Side-chain edits in a minibinder against phosphatidylglycerophosphatase and protein-tyrosine phosphatase 1

The target is phosphatidylglycerophosphatase and protein-tyrosine phosphatase 1 from Pancrustacea, modelled with this sequence: MSSILARILFFPSLAYNVMMEKISSRQWYNHVDNHVILGALPLRYKTRELVEQEKVNAIVSLNEDYEVRYLTNQPEEWKKLGVENIRFSVVDMFEAPPQKMLLEGVEFMNNTVSKGGVVYVHCKAGRSRSAALVACYLMKKHGWTPVQAILHLKSVRPHILLPPNKVEALDTFYKNEVLCNST

The starting design is a minibinder of 66 residues: MEEKLKELESKLKNVETEDDFEDALLYFLEIFRTSPKSEFNDYAIRRLEFAFGMFYKWSAIFVKRN

Structure prediction before any mutation:
């Protein structure tokens, strides 16, 4: 269930993000590597850019239903464009993605990447919920610590924001999925 | 730009339902999609920032109604 505060702030903060893209150096999305893009909500008018220019093959959404109901392509619309998709419901500002969700998200990303595809990973602003998932992907791919993954993300998308609860989720993922599997 | 800002403000003034609010938000996004960066001078930005207050106001009203 979404927080009342998160719901009240969703549309004003989205509007702010749209303006910041237009008037500042902030980009709506950034390439994390050759196969992974981290970004904000893929608004319908960005569809051609993402599919035709960026060659996106898959979408991972870390959003509650109300965040993606009207402003983005629905799952069937993405499929019609040849784009696979998966959505994980995570409350903005107050929740970190559960470990099961992080595992499933990384697996979905790896399936696309292993075929040479490009995956677009997003939440509302592309700063926190989606950054946590992409950090886990990087940790597993490179054997990186949470700090190393976060530093890489900041180098490509300077405005990411990972508060303590999401860093804690990264620490847990690292311990369970990187260290335990290294043997 | 002036005509687009007036239309946005009219839509926001006339919000009564969630559908009205969604229509105003979609029009806001359309302004950014269709307008070159050069049209976003200080005056335009201040008027768009005023619209943020309206988005906050109506978002809060509709969340509390539901």
């Amino acid at each position: 269930m979404s927080s009342i505060l998160a719901r009240i702030l969703f549309f004003p903060s989205l509007a702010y993000n749209v303006m910041m893209e237009k008037i500042s150096s902030r980009q709506w999305y950034n390439h994390v590597d050759n196969h992974v893009i981290l970004g904000a909500l893929p608004l319908r008018y960005k569809t051609r850019e993402l599919v035709e220019q960026e060659k996106v093959n898959a979408i991972v959404s870390l959003n509650e239903d109300y965040e993606v109901r009207y402003l983005t392509n629905q799952p069937e619309e993405w499929k019609k464009l040849g784009v696979e998709n998966i959505r994980f419901s995570v409350v903005d500002m107050f929740e970190a993605p559960p470990q099961k969700m992080l595992l499933e998200g990384v697996e979905f990303m790896n399936n696309t990447v292993s075929k040479g595809g490009v995956v677009y990973v997003h939440c509302k602003a592309g700063r926190s919920r989606s950054a946590a998932l992409v950090a886990c992907y990087l940790m597993k791919k490179h054997g990186w610590t949470p700090v190393q993954a976060i530093l890489h993300l900041k180098s490509v998308r300077p405005h990411i924001l990972l508060p303590p609860n999401k860093v804690e989720a990264l620490d847990t993922f690292y311990k369970n999925e990187v260290l335990c599997n290294s043997t | 730009m002036e005509e687009k800002l007036k239309e946005l403000e009219s839509k926001l003034k006339n919000v009564e339902t969630e559908d009205d609010f969604e229509d105003a938000l979609l029009y806001f996004l359309e302004i950014f999609r269709t307008s070159p960066k050069s049209e976003f001078n200080d005056y335009a930005i201040r008027r768009l920032e005023f619209a943020f207050g309206m988005f906050y106001k109506w978002s809060a009203i509709f969340v509390k109604r539901n």

All structures and binding effects described here are computed predictions, and none is an experimental measurement.

The first variant carries F32W, in the binder's second helix, where Phe32 rests against the target's Val18, Met19 and Lys22 and forms a backbone hydrogen bond with that lysine. It underperforms the starting design in silico by a wide margin, so the start remains the incumbent, the best design so far. The variant cannot be placed reliably on the target. The larger indole ring may not fit the space that a phenyl ring occupies.

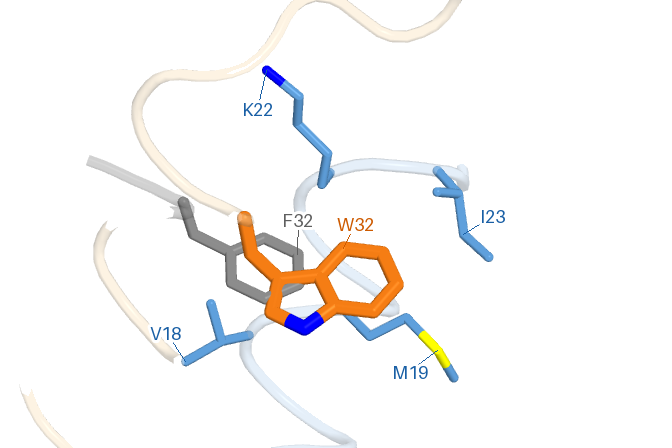
The F32W edit, with the old side chain in gray, the new one in orange and the target's Val18, Met19, Lys22 and Ile23 in blue. These views use one predicted model apiece and draw its polar contacts as dashes; some don't hold up in repeat predictions, and the text doesn't count them.

K37Y alters a binder loop in which Lys37 leans on the target's Ile23. In silico, this variant greatly underperforms the incumbent and is set aside. Its binding geometry is too uncertain to assign contacts, but a rigid aromatic ring is plausibly a poor substitute for the flexible hydrocarbon stem of lysine.

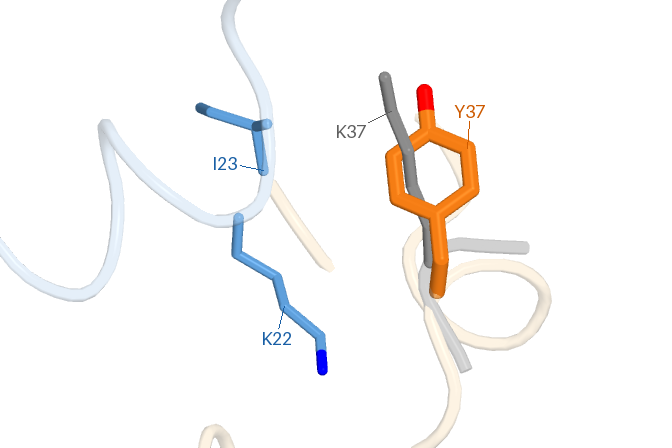
K37Y beside the target's Lys22 and Ile23.

In the binder's second helix, L29W replaces a leucine that touches the target's Val18. The result is a large underperformance in silico, and Leu29 stays. No dependable arrangement of the complex emerges, possibly because tryptophan is too bulky to lie between the binder and target helices here.

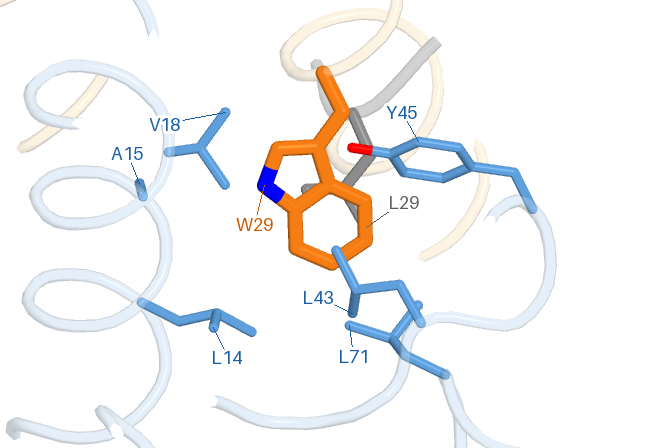
L29W with the target's Leu14, Ala15, Val18, Leu43, Tyr45 and Leu71.

F52I lies in the binder's third helix, where Phe52 meets Ala15, Tyr16 and Met19 on a target helix. The variant strongly outperforms the start in silico and becomes the incumbent, so F52I is carried forward. Ile52 keeps those partners and adds the target's Pro12, while the binder's Leu25 loses touch with the target's Leu71. A smaller aliphatic side chain probably fits this hydrophobic surface more comfortably than a broad ring does.

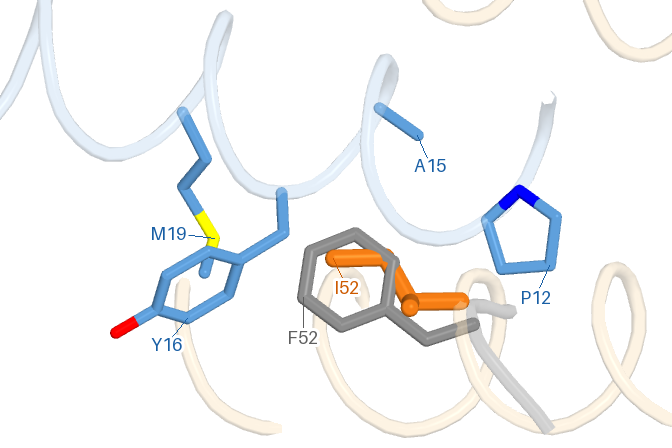
F52I facing the target's Pro12, Ala15, Tyr16 and Met19.

K37D reverses the charge of the binder's loop lysine, which still contacts the target's Ile23. Against the new incumbent it underperforms heavily in silico and is dropped. Asp37 forms a salt bridge with the target's Lys22 but gives up Ile23. An ion pair competing with water may be worth less than the nonpolar contact it replaces.

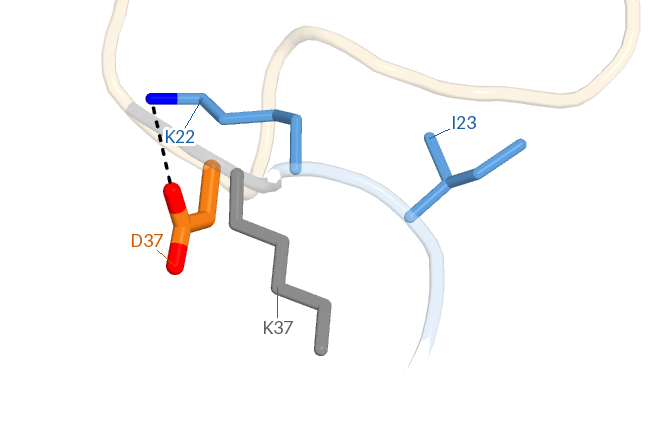
K37D near the target's Lys22 and Ile23.

E22V changes Glu22, in the binder's second helix, which lies against Tyr70 in a target loop. The variant underperforms by a large margin in silico, leaving the incumbent in place. Its position on the target is unresolved. Valine is shorter, uncharged and less favorable in a helix than glutamate, and any of these differences could contribute.

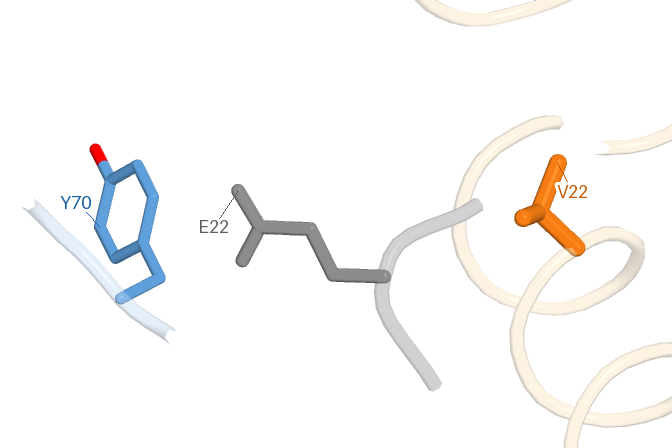
E22V and the target's Tyr70, with the variant superimposed on the earlier design's pose.

With K37L, a purely nonpolar side chain replaces the binder lysine that touches the target's Ile23. This variant underperforms in silico and is not kept. Leu37 only grazes the target's Lys22 and Ile23, which suggests that hydrophobicity is insufficient here without the reach and flexibility of lysine.

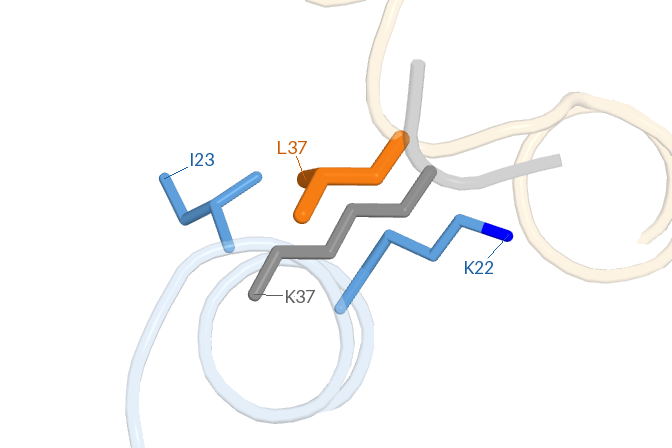
K37L alongside the target's Lys22 and Ile23.

E22I puts isoleucine in place of the binder glutamate that contacts the target's Tyr70. A large underperformance follows in silico, and Glu22 is retained. The modelled complex is again unreliable. Isoleucine and valine both remove the charge and branch close to the backbone, so either shared feature might explain the two results.

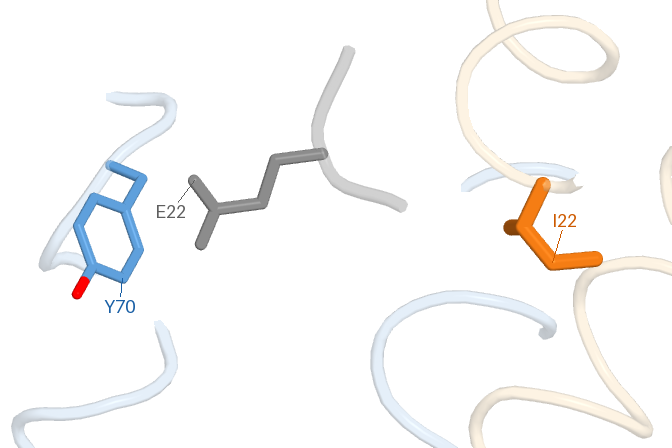
E22I and the target's Tyr70, with the variant overlaid on the earlier design's pose.

K37N exchanges the binder's Lys37, a neighbor of the target's Ile23, for a short neutral amide. It severely underperforms the incumbent in silico and is discarded. Asn37 touches the target's Lys22 and hydrogen-bonds to it, but the Ile23 contact is gone. Together with the tyrosine, aspartate and leucine variants, this suggests that a long, flexible side chain reaching Ile23 matters more than a new polar bond. All of these edits also remove a positive charge, whose role cannot be separated.

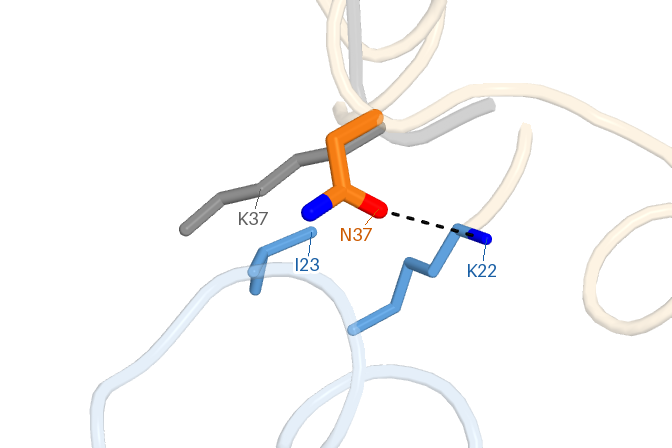
K37N with the target's Lys22 and Ile23.

D19E lengthens an acidic residue of the binder's second helix that has no persistent contact with the target. The variant is about level with the incumbent in silico, and the edit is not adopted. Glu19 likewise finds no steady partner, so a conservative change here probably leaves the interface undisturbed.

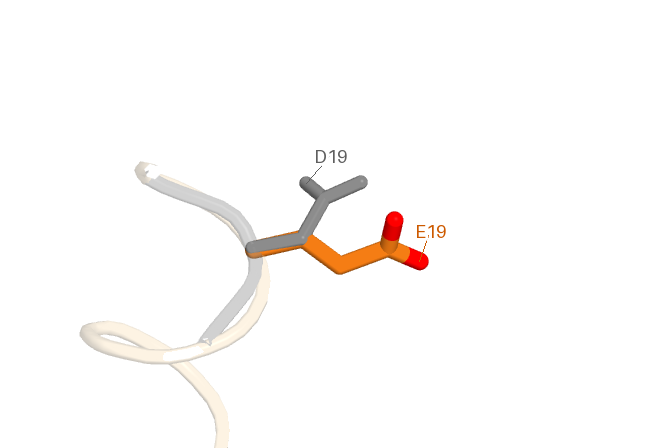
D19E, with no target residue near enough to be drawn.

R33M affects the same binder helix, where Arg33 lies against the target's Tyr45. In silico the variant underperforms, so arginine stays. Met33 still touches Tyr45, and the contacts alone do not explain the difference. One possibility is that the aromatic ring prefers a positively charged neighbor.

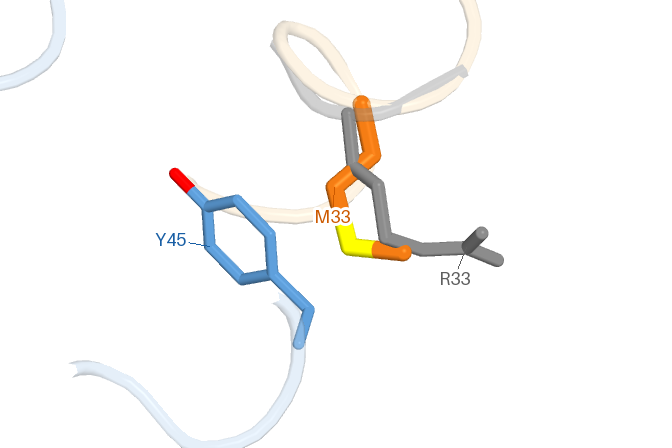
R33M next to the target's Tyr45.

L25F enlarges Leu25 in the binder's second helix, which in the incumbent contacts the target's Phe11. This variant outperforms the incumbent in silico and takes its place, carrying L25F forward with F52I. Phe25 keeps Phe11 and also reaches the target's Leu14, Ala15 and Leu71, while the binder's Leu29 gains contact with the target's Leu43. The ring appears to fill a hydrophobic space between a target helix and loop that leucine only partly occupies.

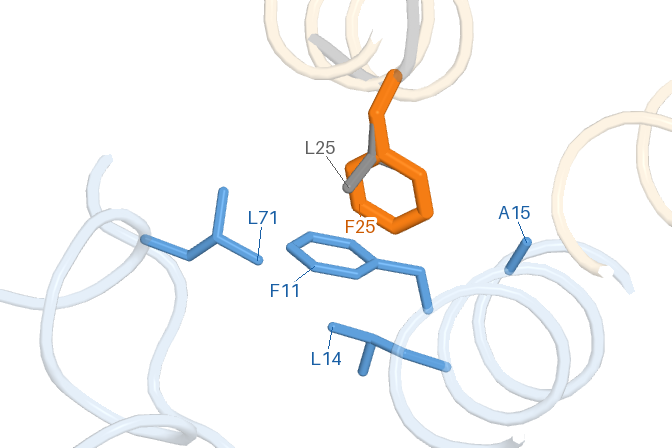
L25F among the target's Phe11, Leu14, Ala15 and Leu71.

F40Y adds a hydroxyl to Phe40, a binder loop residue resting on the target's Lys22 and Ile23. Performance in silico is essentially unchanged, and the incumbent stands. Tyr40 holds the same partners, although the binder's Lys37 no longer touches Ile23. The preserved ring probably does the same work, and the result cautions against explaining the preference for Lys37 by its Ile23 contact alone.

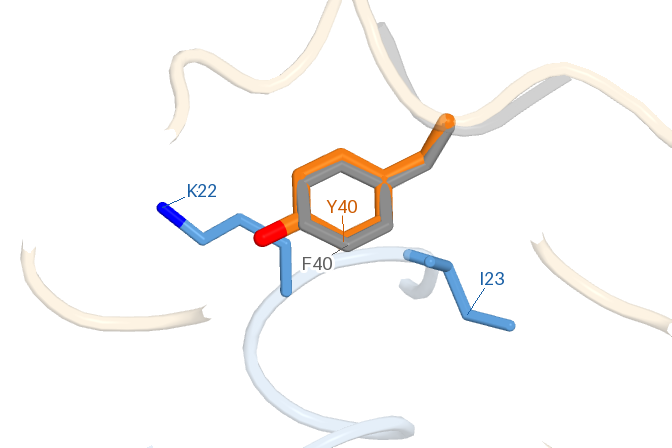
F40Y beside the target's Lys22 and Ile23.

In the binder's third helix, Y56L replaces a tyrosine that spans the target's Ile8, Leu9 and Pro12. The variant roughly matches the incumbent in silico and is not carried forward. Leu56 retains only Pro12. The lost contacts bring no evident penalty, so the tyrosine's reach toward Ile8 and Leu9 may contribute little.

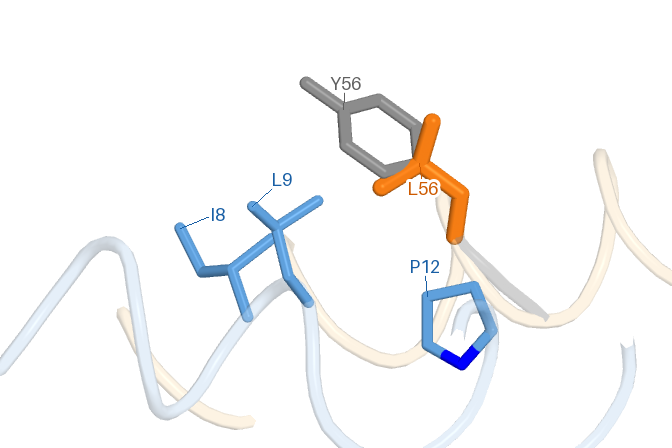
Y56L with the target's Ile8, Leu9 and Pro12.

L29D introduces a carboxylate where the binder's Leu29 now touches the target's Val18 and Leu43. It underperforms in silico, and the incumbent is kept. Asp29 leaves both residues and contacts the target's Tyr45 instead. Read alongside the tryptophan variant, this points to a site suited to a nonpolar side chain of moderate size.

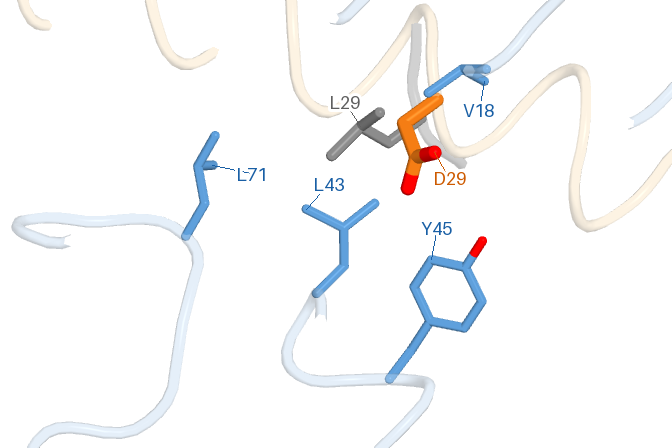
L29D near the target's Val18, Leu43, Tyr45 and Leu71.

I52L moves the branch point of the binder's Ile52, which sits against the target's Pro12, Ala15, Tyr16 and Met19. The two designs perform comparably in silico, so isoleucine remains. Leu52 keeps all of these partners except Pro12. Elsewhere, the target's Met19 gains the binder's Phe28 and Leu48 as neighbors and loses its Glu49, and the binder's Phe40 parts from the target's Ile23. The benefit of F52I therefore seems to come from a smaller aliphatic side chain more than from touching Pro12.

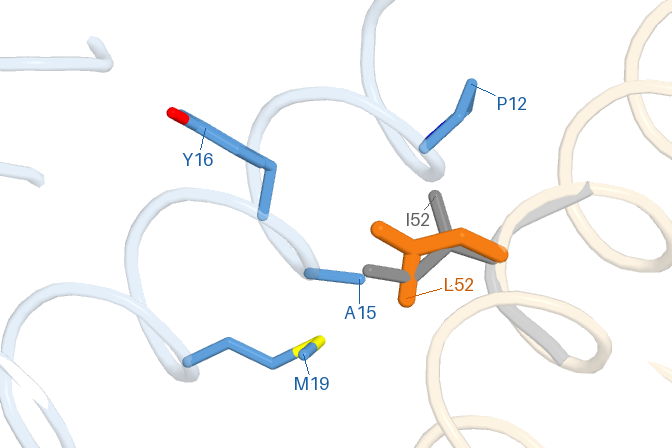
I52L facing the target's Pro12, Ala15, Tyr16 and Met19.

F40D substitutes a short acid for the binder's loop phenylalanine, which covers the target's Lys22 and Ile23. The variant underperforms the incumbent by a wide margin in silico and is rejected. Asp40 makes no lasting contact with the target. In addition, the binder's Leu29 loses the target's Val18 and Leu43, and the binder's Lys37 loses Ile23. Since tyrosine is tolerated here, the ring likely helps to seat both the loop and the adjacent helix.

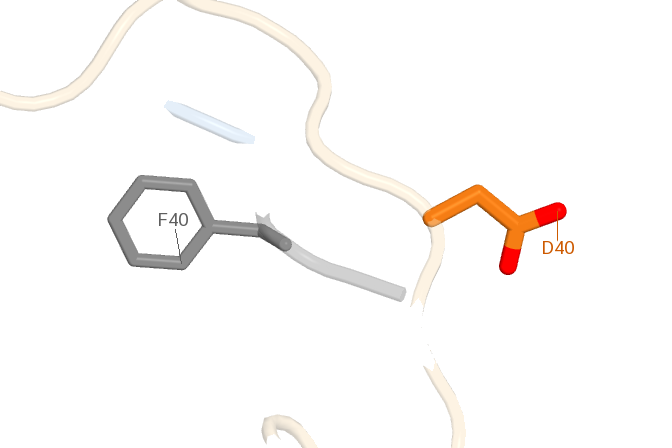
F40D, with the old binder superimposed on the new pose and no target residue near enough to be drawn.

The best design overall combines F52I and L25F. It far outperforms the start in silico, and its interface is predicted with confidence. Its sequence is: MEEKLKELESKLKNVETEDDFEDAFLYFLEIFRTSPKSEFNDYAIRRLEFAIGMFYKWSAIFVKRN

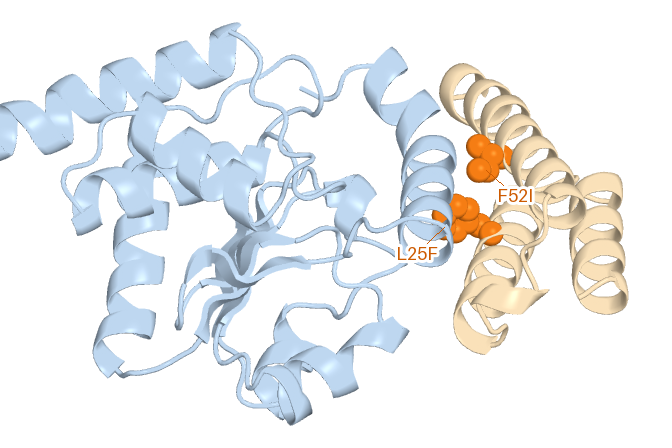
The whole final complex, with the target in pale blue, the binder in pale orange and the side chains changed by L25F and F52I as orange spheres.

The predictions favor a binder that covers the target's largely hydrophobic helical surface from Ile8 to Ile23 with side chains of well-matched size. Binder position 52 does best with a medium aliphatic residue, isoleucine or leucine, against the target's Ala15, Tyr16 and Met19. Position 25 prefers phenylalanine to leucine, bridging the target's Phe11 and Leu71. The binder's Leu29 and Phe32 suit the surface around the target's Val18, and position 40 calls for an aromatic ring over the target's Lys22 and Ile23. Position 56 accepts tyrosine or leucine. The binder's Phe21, Phe28 and Phe55 also line the modelled interface, but their preferences are untested.

Around this core, the predictions favor keeping the binder's long charged residues: Glu22 by the target's Tyr70, Arg33 by its Tyr45 and Lys37 by its Ile23. They disfavor tryptophan at binder positions 29 and 32, phenylalanine at 52, aspartate at 29 and 40, and valine or isoleucine at 22. They also disfavor trading Lys37 for a short polar residue, even one that gains a salt bridge or hydrogen bond to the target's Lys22.